User: The target is a DUF2141 domain-containing protein from Flavobacterium.

Target sequence: MKTRLTILLSVLVCSVYGQKHNLTITLPNIKNSDGGIHVSVYDSKNKSSFTKIGYEFKVIDFKNDGVKGRYVIKNLPEGEYAIAIYHDENGDKKCNTNLIGIPKEGYGFTRLEKVWSIPKFDECKVLLNKNLSVPINLIY

Starting nanobody, numbered sequentially like the target: EVQLVESGGGLVQAGESLRLSCAASGSLSVLATGGWYRQPPGKQREGVAAISPSGSTTYAESVKGRFAISKANAKNTVYLQMNSLRPEDTAVYYCKVVVLRRGYWGQGTQVTVSS

The predicted pose of the binder on its target:
Amino acid sequence: MKTRLTILLSVLVCSVYGQKHNLTITLPNIKNSDGGIHVSVYDSKNKSSFTKIGYEFKVIDFKNDGVKGRYVIKNLPEGEYAIAIYHDENGDKKCNTNLIGIPKEGYGFTRLEKVWSIPKFDECKVLLNKNLSVPINLIY
Amino acid sequence: EVQLVESGGGLVQAGESLRLSCAASGSLSVLATGGWYRQPPGKQREGVAAISPSGSTTYAESVKGRFAISKANAKNTVYLQMNSLRPEDTAVYYCKVVVLRRGYWGQGTQVTVSS
């Protein structure tokens, strides 16, 4: 009786191992190849913390490869994700002194083309159950 | 909603250092740009330093090489390290955070640099 329960528990542990996939981001309207691309990945475990600093599932900085760039986020577990992205045009730090006004730097989210306030996770989520490529339109 | 509280100001002698802190009491977005501004006596508010979400920094020419902006993301805090202070650095220093074109300001902290 007890031995069969132990065997069942061992099988359950082995079956929890999930599949992993790549999520590729493209930026079809990026205005130049300057600076870098800052990517913040959020998973569904902390939906209410979407966009909050310190609650990212993963943070990646990429070199800006312009409109042809493909920014691959590797080995994500299956699930729902929302992406916040920032085009840091001031990455070289040499030519921009626009401290007085609102910075004119691109930002965007998965699934959203217009943003008037910080969106909720469910507005931005994508289902990752296979390798996936999604475009993000930056807002400047 | 973000509220900002500056601290670390005071009276110091020329050549000394101060470190200003700007603690956010609300949630900061990963898209937040942090910055420091100052208002010298009888002058308009001017930009001092800014830090992007990715950590890129910019500085006013008058403070380059003497001031350093930084942030502690886990603490929702932006810092301004001010070295080699001069009497011309005397001002009320204000923290600003910009999220999605919305600017949030602190109340300011006085820095006075005597000869």

All structures and effects discussed here are computed rather than measured.

The first variant is V30L+V98L, in the binder's CDR1 and CDR3. The starting design has no reliable pose, so neither valine has known contacts. In which direction is affinity predicted to shift?

Model: Downward; affinity likely drops. Each leucine adds a little hydrophobic bulk, but the binder still has no settled position on the target, so contacts cannot explain the drop. The starting design remains the best design so far.

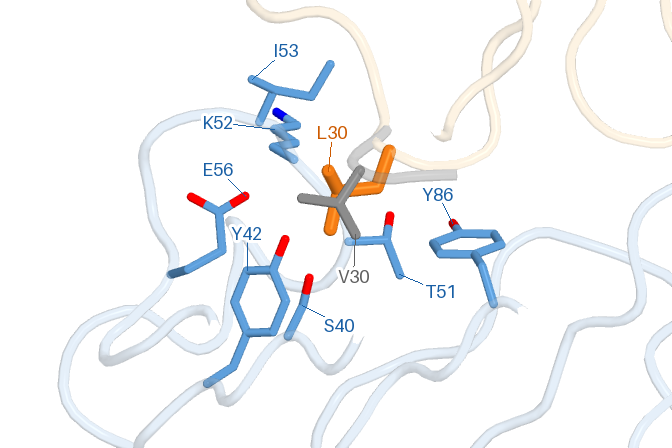
V30L is shown near target Y42, T51, I53 and Y86, with the old side chain gray, the new one orange and target residues blue. The close-ups each come from a single predicted structure, whose polar contacts are dashed; only those that persist from model to model count as bonds in the text.

User: V30P+S54T changes the binder's CDR1 and CDR2, again at residues with no established partners. Is it expected to engage the target more strongly?

Model: No, less strongly, according to the prediction. Proline restricts the backbone and threonine adds a methyl group, but the pose stays too uncertain to say whether either matters. Both edits are dropped.

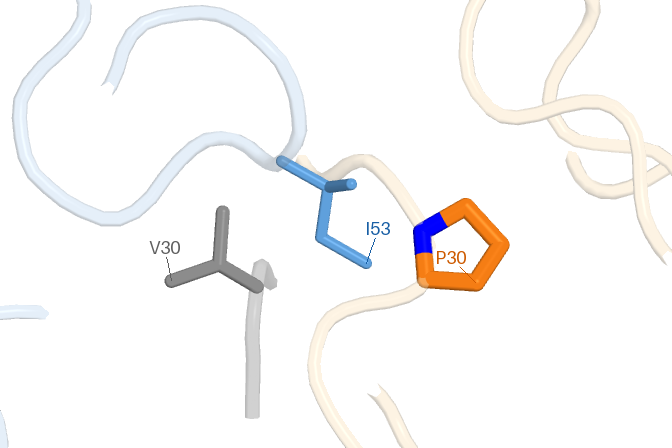
V30P is shown near target I53, with the old binder laid onto the new pose.

User: S54H+R101M replaces a CDR2 serine and a CDR3 arginine, neither reliably placed against the target. Does it make the modelled association less stable?

Model: Yes, the association is predicted to become less stable. The pair adds a ring to one loop and removes a positive charge from the other, with no dependable interface to show why that hurts. The starting design stays.

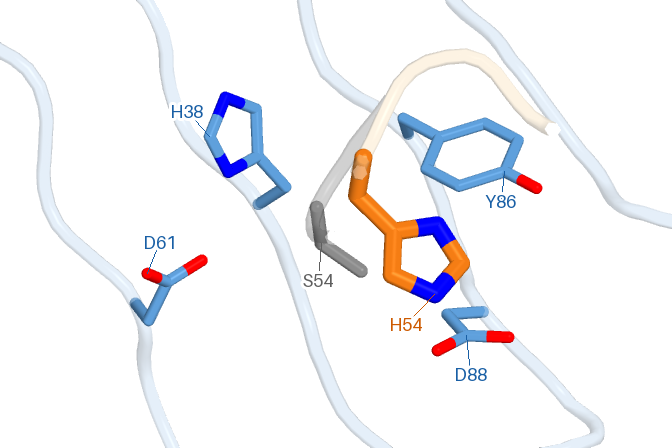
S54H is shown with target H38, D61, Y86 and D88.

User: S27E+S29K puts opposite charges in place of two CDR1 serines whose contacts are unknown. Is predicted binding up, down or flat?

Model: Down. Charged side chains generally need a complementary partner or access to water, though the pose is too doubtful to tell what these find. Neither edit is kept.

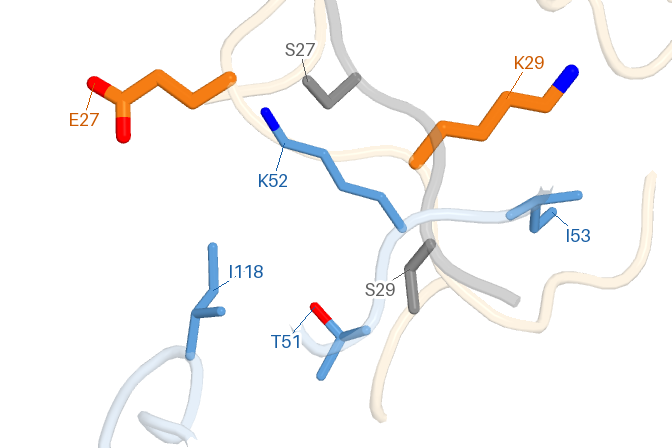
S27E+S29K is shown with target T51, K52, I53 and I118.

User: S29A+S54E changes a serine each in CDR1 and CDR2, both without identifiable partners. Do you estimate that it improves, impairs or maintains binding?

Model: It likely impairs binding. Position 29 loses its hydroxyl and position 54 gains a negative charge. The binder's placement remains unresolved, so the cause does too, and the starting design stands.

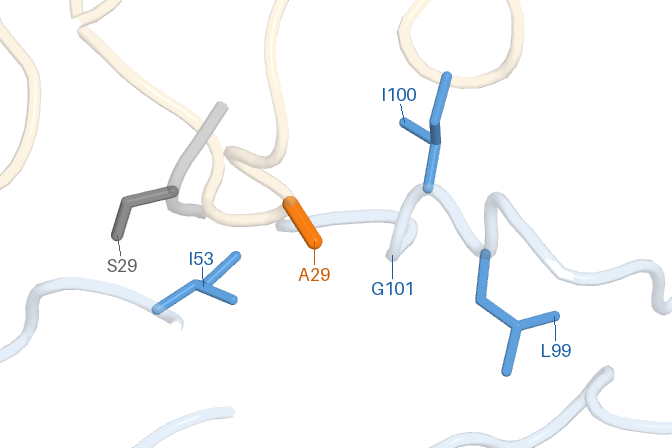
S29A is shown near target I53, L99, I100 and G101, with the old binder laid onto the new pose.

User: L28Q+T58M makes a CDR1 position more polar and a CDR2 position more hydrophobic. Neither original residue has a trustworthy contact. Is it expected to enhance or reduce affinity?

Model: It is expected to reduce affinity. No convincing pose emerges to account for that, and the pair is set aside.

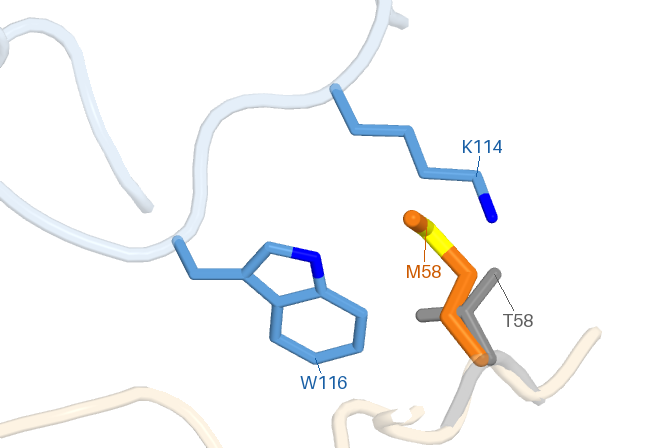
T58M is shown near target K114 and W116, with the old binder laid onto the new pose.

User: V30H+R101T alters CDR1 and CDR3, where the valine and arginine have no assigned contacts. Which way is affinity predicted to move?

Model: Downward; it likely falls. A polar ring replaces the valine and a short neutral side chain replaces the arginine, but neither can be located on the target with confidence. The starting design is still the best design so far.

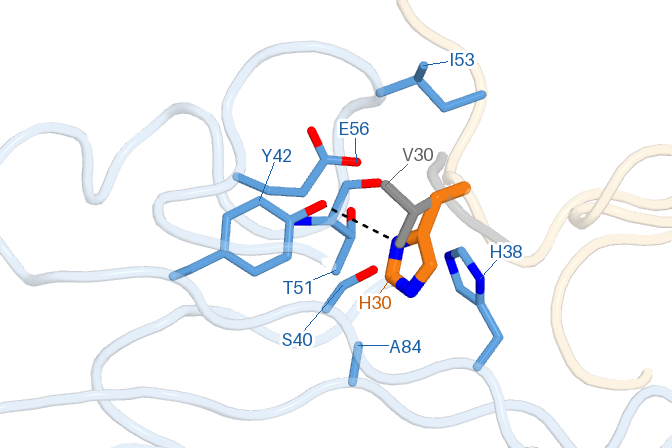
V30H is shown with target residues including S40, Y42, T51 and A84.

User: R101S+R102Y replaces two adjacent CDR3 arginines, also without known partners. Should the binder engage the target more strongly?

Model: No, about as strongly in the prediction. Removing both positive charges makes little difference, which suggests that they contribute little to this poorly placed binder. The pose stays uncertain and the edits are not carried forward.

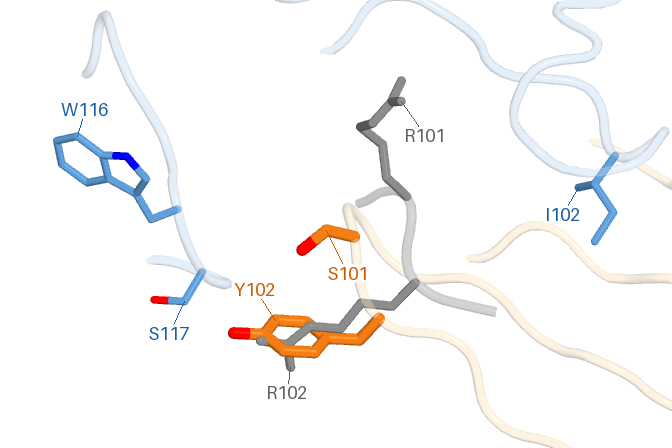
R101S+R102Y is shown with target I102, W116 and S117.

User: T57S+L100E trims a CDR2 threonine and puts an acid in place of a CDR3 leucine. What they touch is undetermined. Is the association predicted to become less stable?

Model: Yes, less stable. Trading a hydrophobic side chain for a charge could be costly, but there is no credible pose to test that idea and T57S may contribute. The starting design is retained.

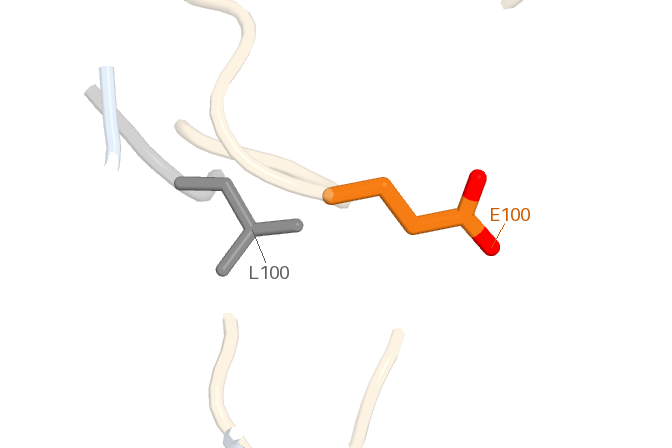
L100E is shown with the old binder laid onto the new pose and no target residue close enough to draw.

User: V30M+L31F changes two neighboring hydrophobic CDR1 residues that have no defined contacts. Is predicted binding up, down or flat?

Model: Up, by a large margin, and the binder now has a well-defined pose. Its M30 lies against target S40, T51, A84, I85 and Y86, and forms a backbone-to-backbone hydrogen bond with T51. Its F31 shares T51, A84, I85 and Y86 and also reaches Y107, F109 and I118.

Much of this surface consists of nonpolar and aromatic residues on the target's strands. A flexible methionine beside a flat phenylalanine ring plausibly covers it well enough to anchor the loop. Leucine, proline and histidine at position 30 give no such pose, but those variants all lack F31 and carry other edits, so the credit belongs to the pair. This becomes the best design so far.

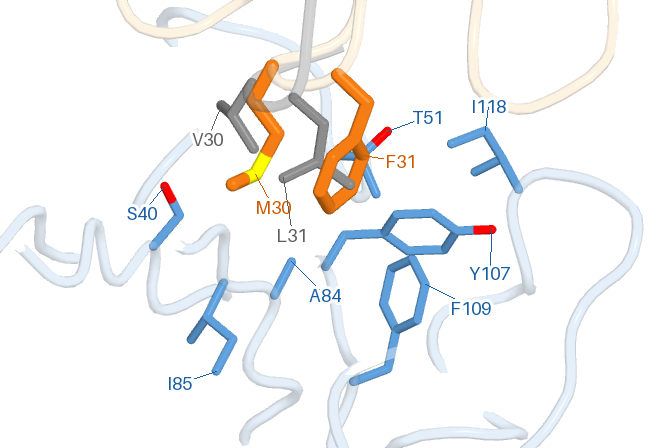
V30M+L31F is shown with target S40, T51, A84, I85, Y107, F109 and I118.

User: On that design comes L28F+T57Q. The binder's L28, in CDR1, makes a backbone-to-backbone hydrogen bond with target I53, while T57 in CDR2 has no lasting contact. Would you estimate improved, impaired or maintained binding?

Model: Likely improved. F28 keeps the same backbone bond and Q57 still makes no consistent contact, so the contacts do not explain the gain. The ring might steady CDR1, but that is conjecture, and the two edits are not separated. Both join the best design so far.

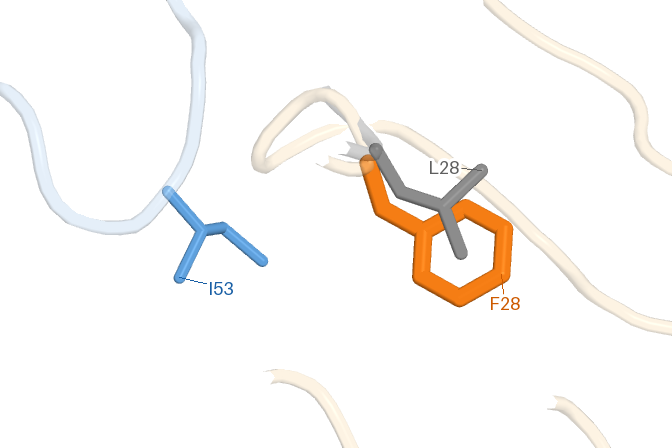
L28F is shown beside target I53.

User: Next is T58S+R101G. The binder's T58 in CDR2 rests against target T97, and R101 in CDR3 touches nothing consistently. Is this expected to be affinity-enhancing or affinity-reducing?

Model: Expected to be reducing. S58 gains a hydrogen bond to the backbone of target I100 but loses the packing against T97, and G101 has no stable partner. The threonine's methyl group may be worth more than the new bond, or glycine may make CDR3 too flexible. The best design so far keeps T58 and R101.

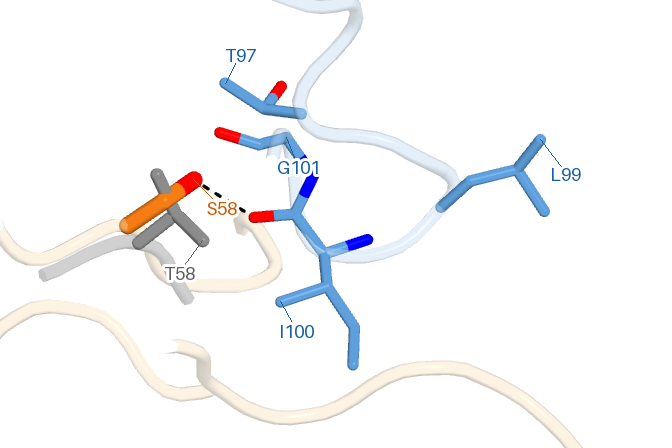
T58S is shown with target T97, L99, I100 and G101.

User: In S29Q+S54P, the binder's original S29 in CDR1 hydrogen-bonds to target T51. Its S54 in CDR2 packs against Y86 and D88 and hydrogen-bonds to D88 and E105. In which direction does predicted affinity go?

Model: Sharply downward. Q29 still bonds to T51 and adds contact with I118. P54 sits against H38, Y86 and D88 but cannot donate the serine's hydrogen bonds. The whole pose shifts: binder S56 now bonds to target D88, and binder R101 to the backbone of Y140. Meanwhile M30 loses target I85 and Y86, and F31 loses T51.

The likely lesson is that new contacts elsewhere do not repay a disturbed hydrophobic anchor. Either edit could cause the shift, and neither is kept.

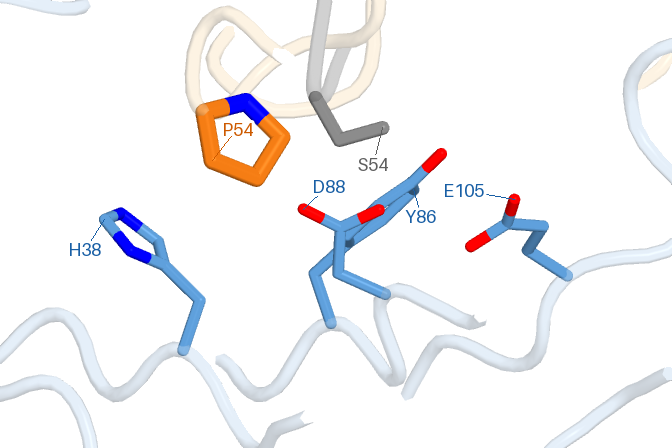
S54P is shown with target H38, Y86, D88 and E105.

User: Consider G34L+P53W. The binder's G34 in CDR1 has no regular contact, and P53 in CDR2 leans on target Y86. Is the binder predicted to engage more strongly?

Model: Yes, more strongly. W53 packs against target Y86, P103, E105 and Y107, and its backbone hydrogen-bonds to Y86. The broad indole ring suits a surface of tyrosines and proline, and extends the patch that F31 covers. Binder S52 and S54 both lose their hydrogen bonds to E105, and S54 no longer packs against D88, so those interactions appear dispensable here.

W53 is the more obvious explanation, although L34, which still has no persistent target contact, could help shape the binder. Both edits enter the best design so far.

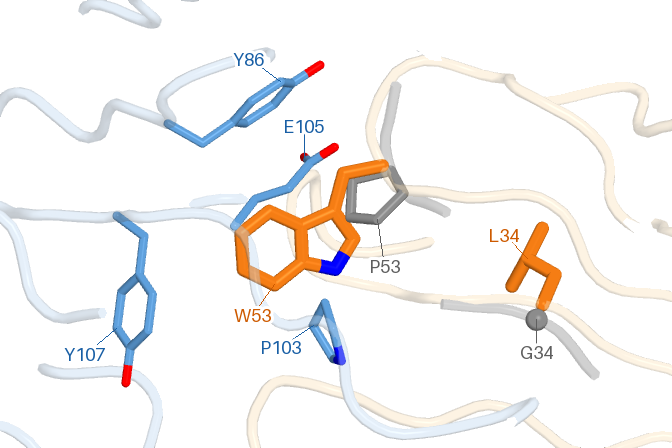
G34L+P53W is shown with target Y86, P103, E105 and Y107.

User: S29F+T33S changes two CDR1 residues. The binder's S29 hydrogen-bonds to target T51, and its T33 to the backbone of G101. Does the modelled association become less stable?

Model: Yes, far less stable, and the binder no longer has a reliable pose. Phenylalanine cannot make the serine's side-chain hydrogen bond and may crowd the neighboring anchor. Serine at 33 keeps a hydroxyl but may hold it less firmly than threonine does. These are inferences, since neither edit is tested alone. Both are discarded.

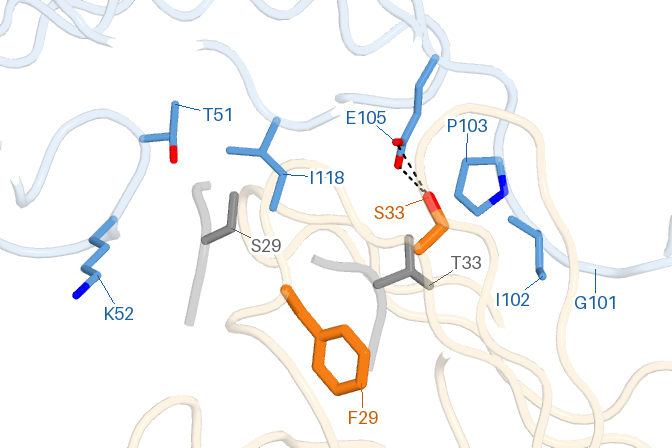
S29F+T33S is shown with target residues including T51, K52, G101 and I102.

User: Which design is best overall, and what does this target want from a binder?

Model: The best carries L28F+V30M+L31F+G34L+P53W+T57Q. It has a confidently modelled interface and is predicted to bind far better than the start.

Its sequence: EVQLVESGGGLVQAGESLRLSCAASGSFSMFATLGWYRQPPGKQREGVAAISWSGSQTYAESVKGRFAISKANAKNTVYLQMNSLRPEDTAVYYCKVVVLRRGYWGQGTQVTVSS

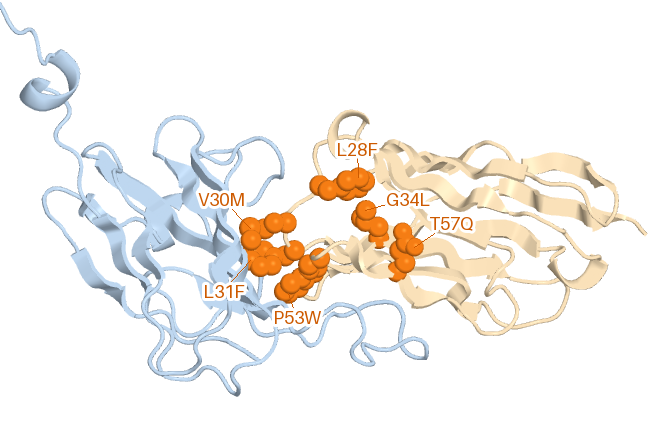
The final complex is shown with the target pale blue, the binder pale orange and side chains that differ from the start as orange spheres.

The predictions favor a hydrophobic anchor over the target's A84, I85, Y86, Y107 and F109. The binder supplies it with flexible M30 and aromatic F31, extended toward target P103 by the large ring of W53. CDR1 also follows the target's T51 to I53 loop through backbone hydrogen bonds from S27, F28 and M30. Small hydroxyl-bearing residues appear to suit positions 29 and 33, which bond to target T51 and G101.

Around that core, the favored design keeps nonpolar side chains in CDR3: V98 against target G101 and I102, V99 against I118, and L100 against Y107, S117 and I118. Binder R101 bonds to the backbone of target V115, T58 packs against T97, and framework residues Y37 and N73 meet I100 and I53. F28, L34 and Q57 are worth retaining, though their side chains have no clear role at the interface.

The predictions argue against replacing S29, especially with something bulky, putting proline at 54, or trimming T33 or T58, with the caution that each is seen only alongside another edit. Above all, they disfavor gaining peripheral hydrogen bonds at the cost of unseating M30 and F31.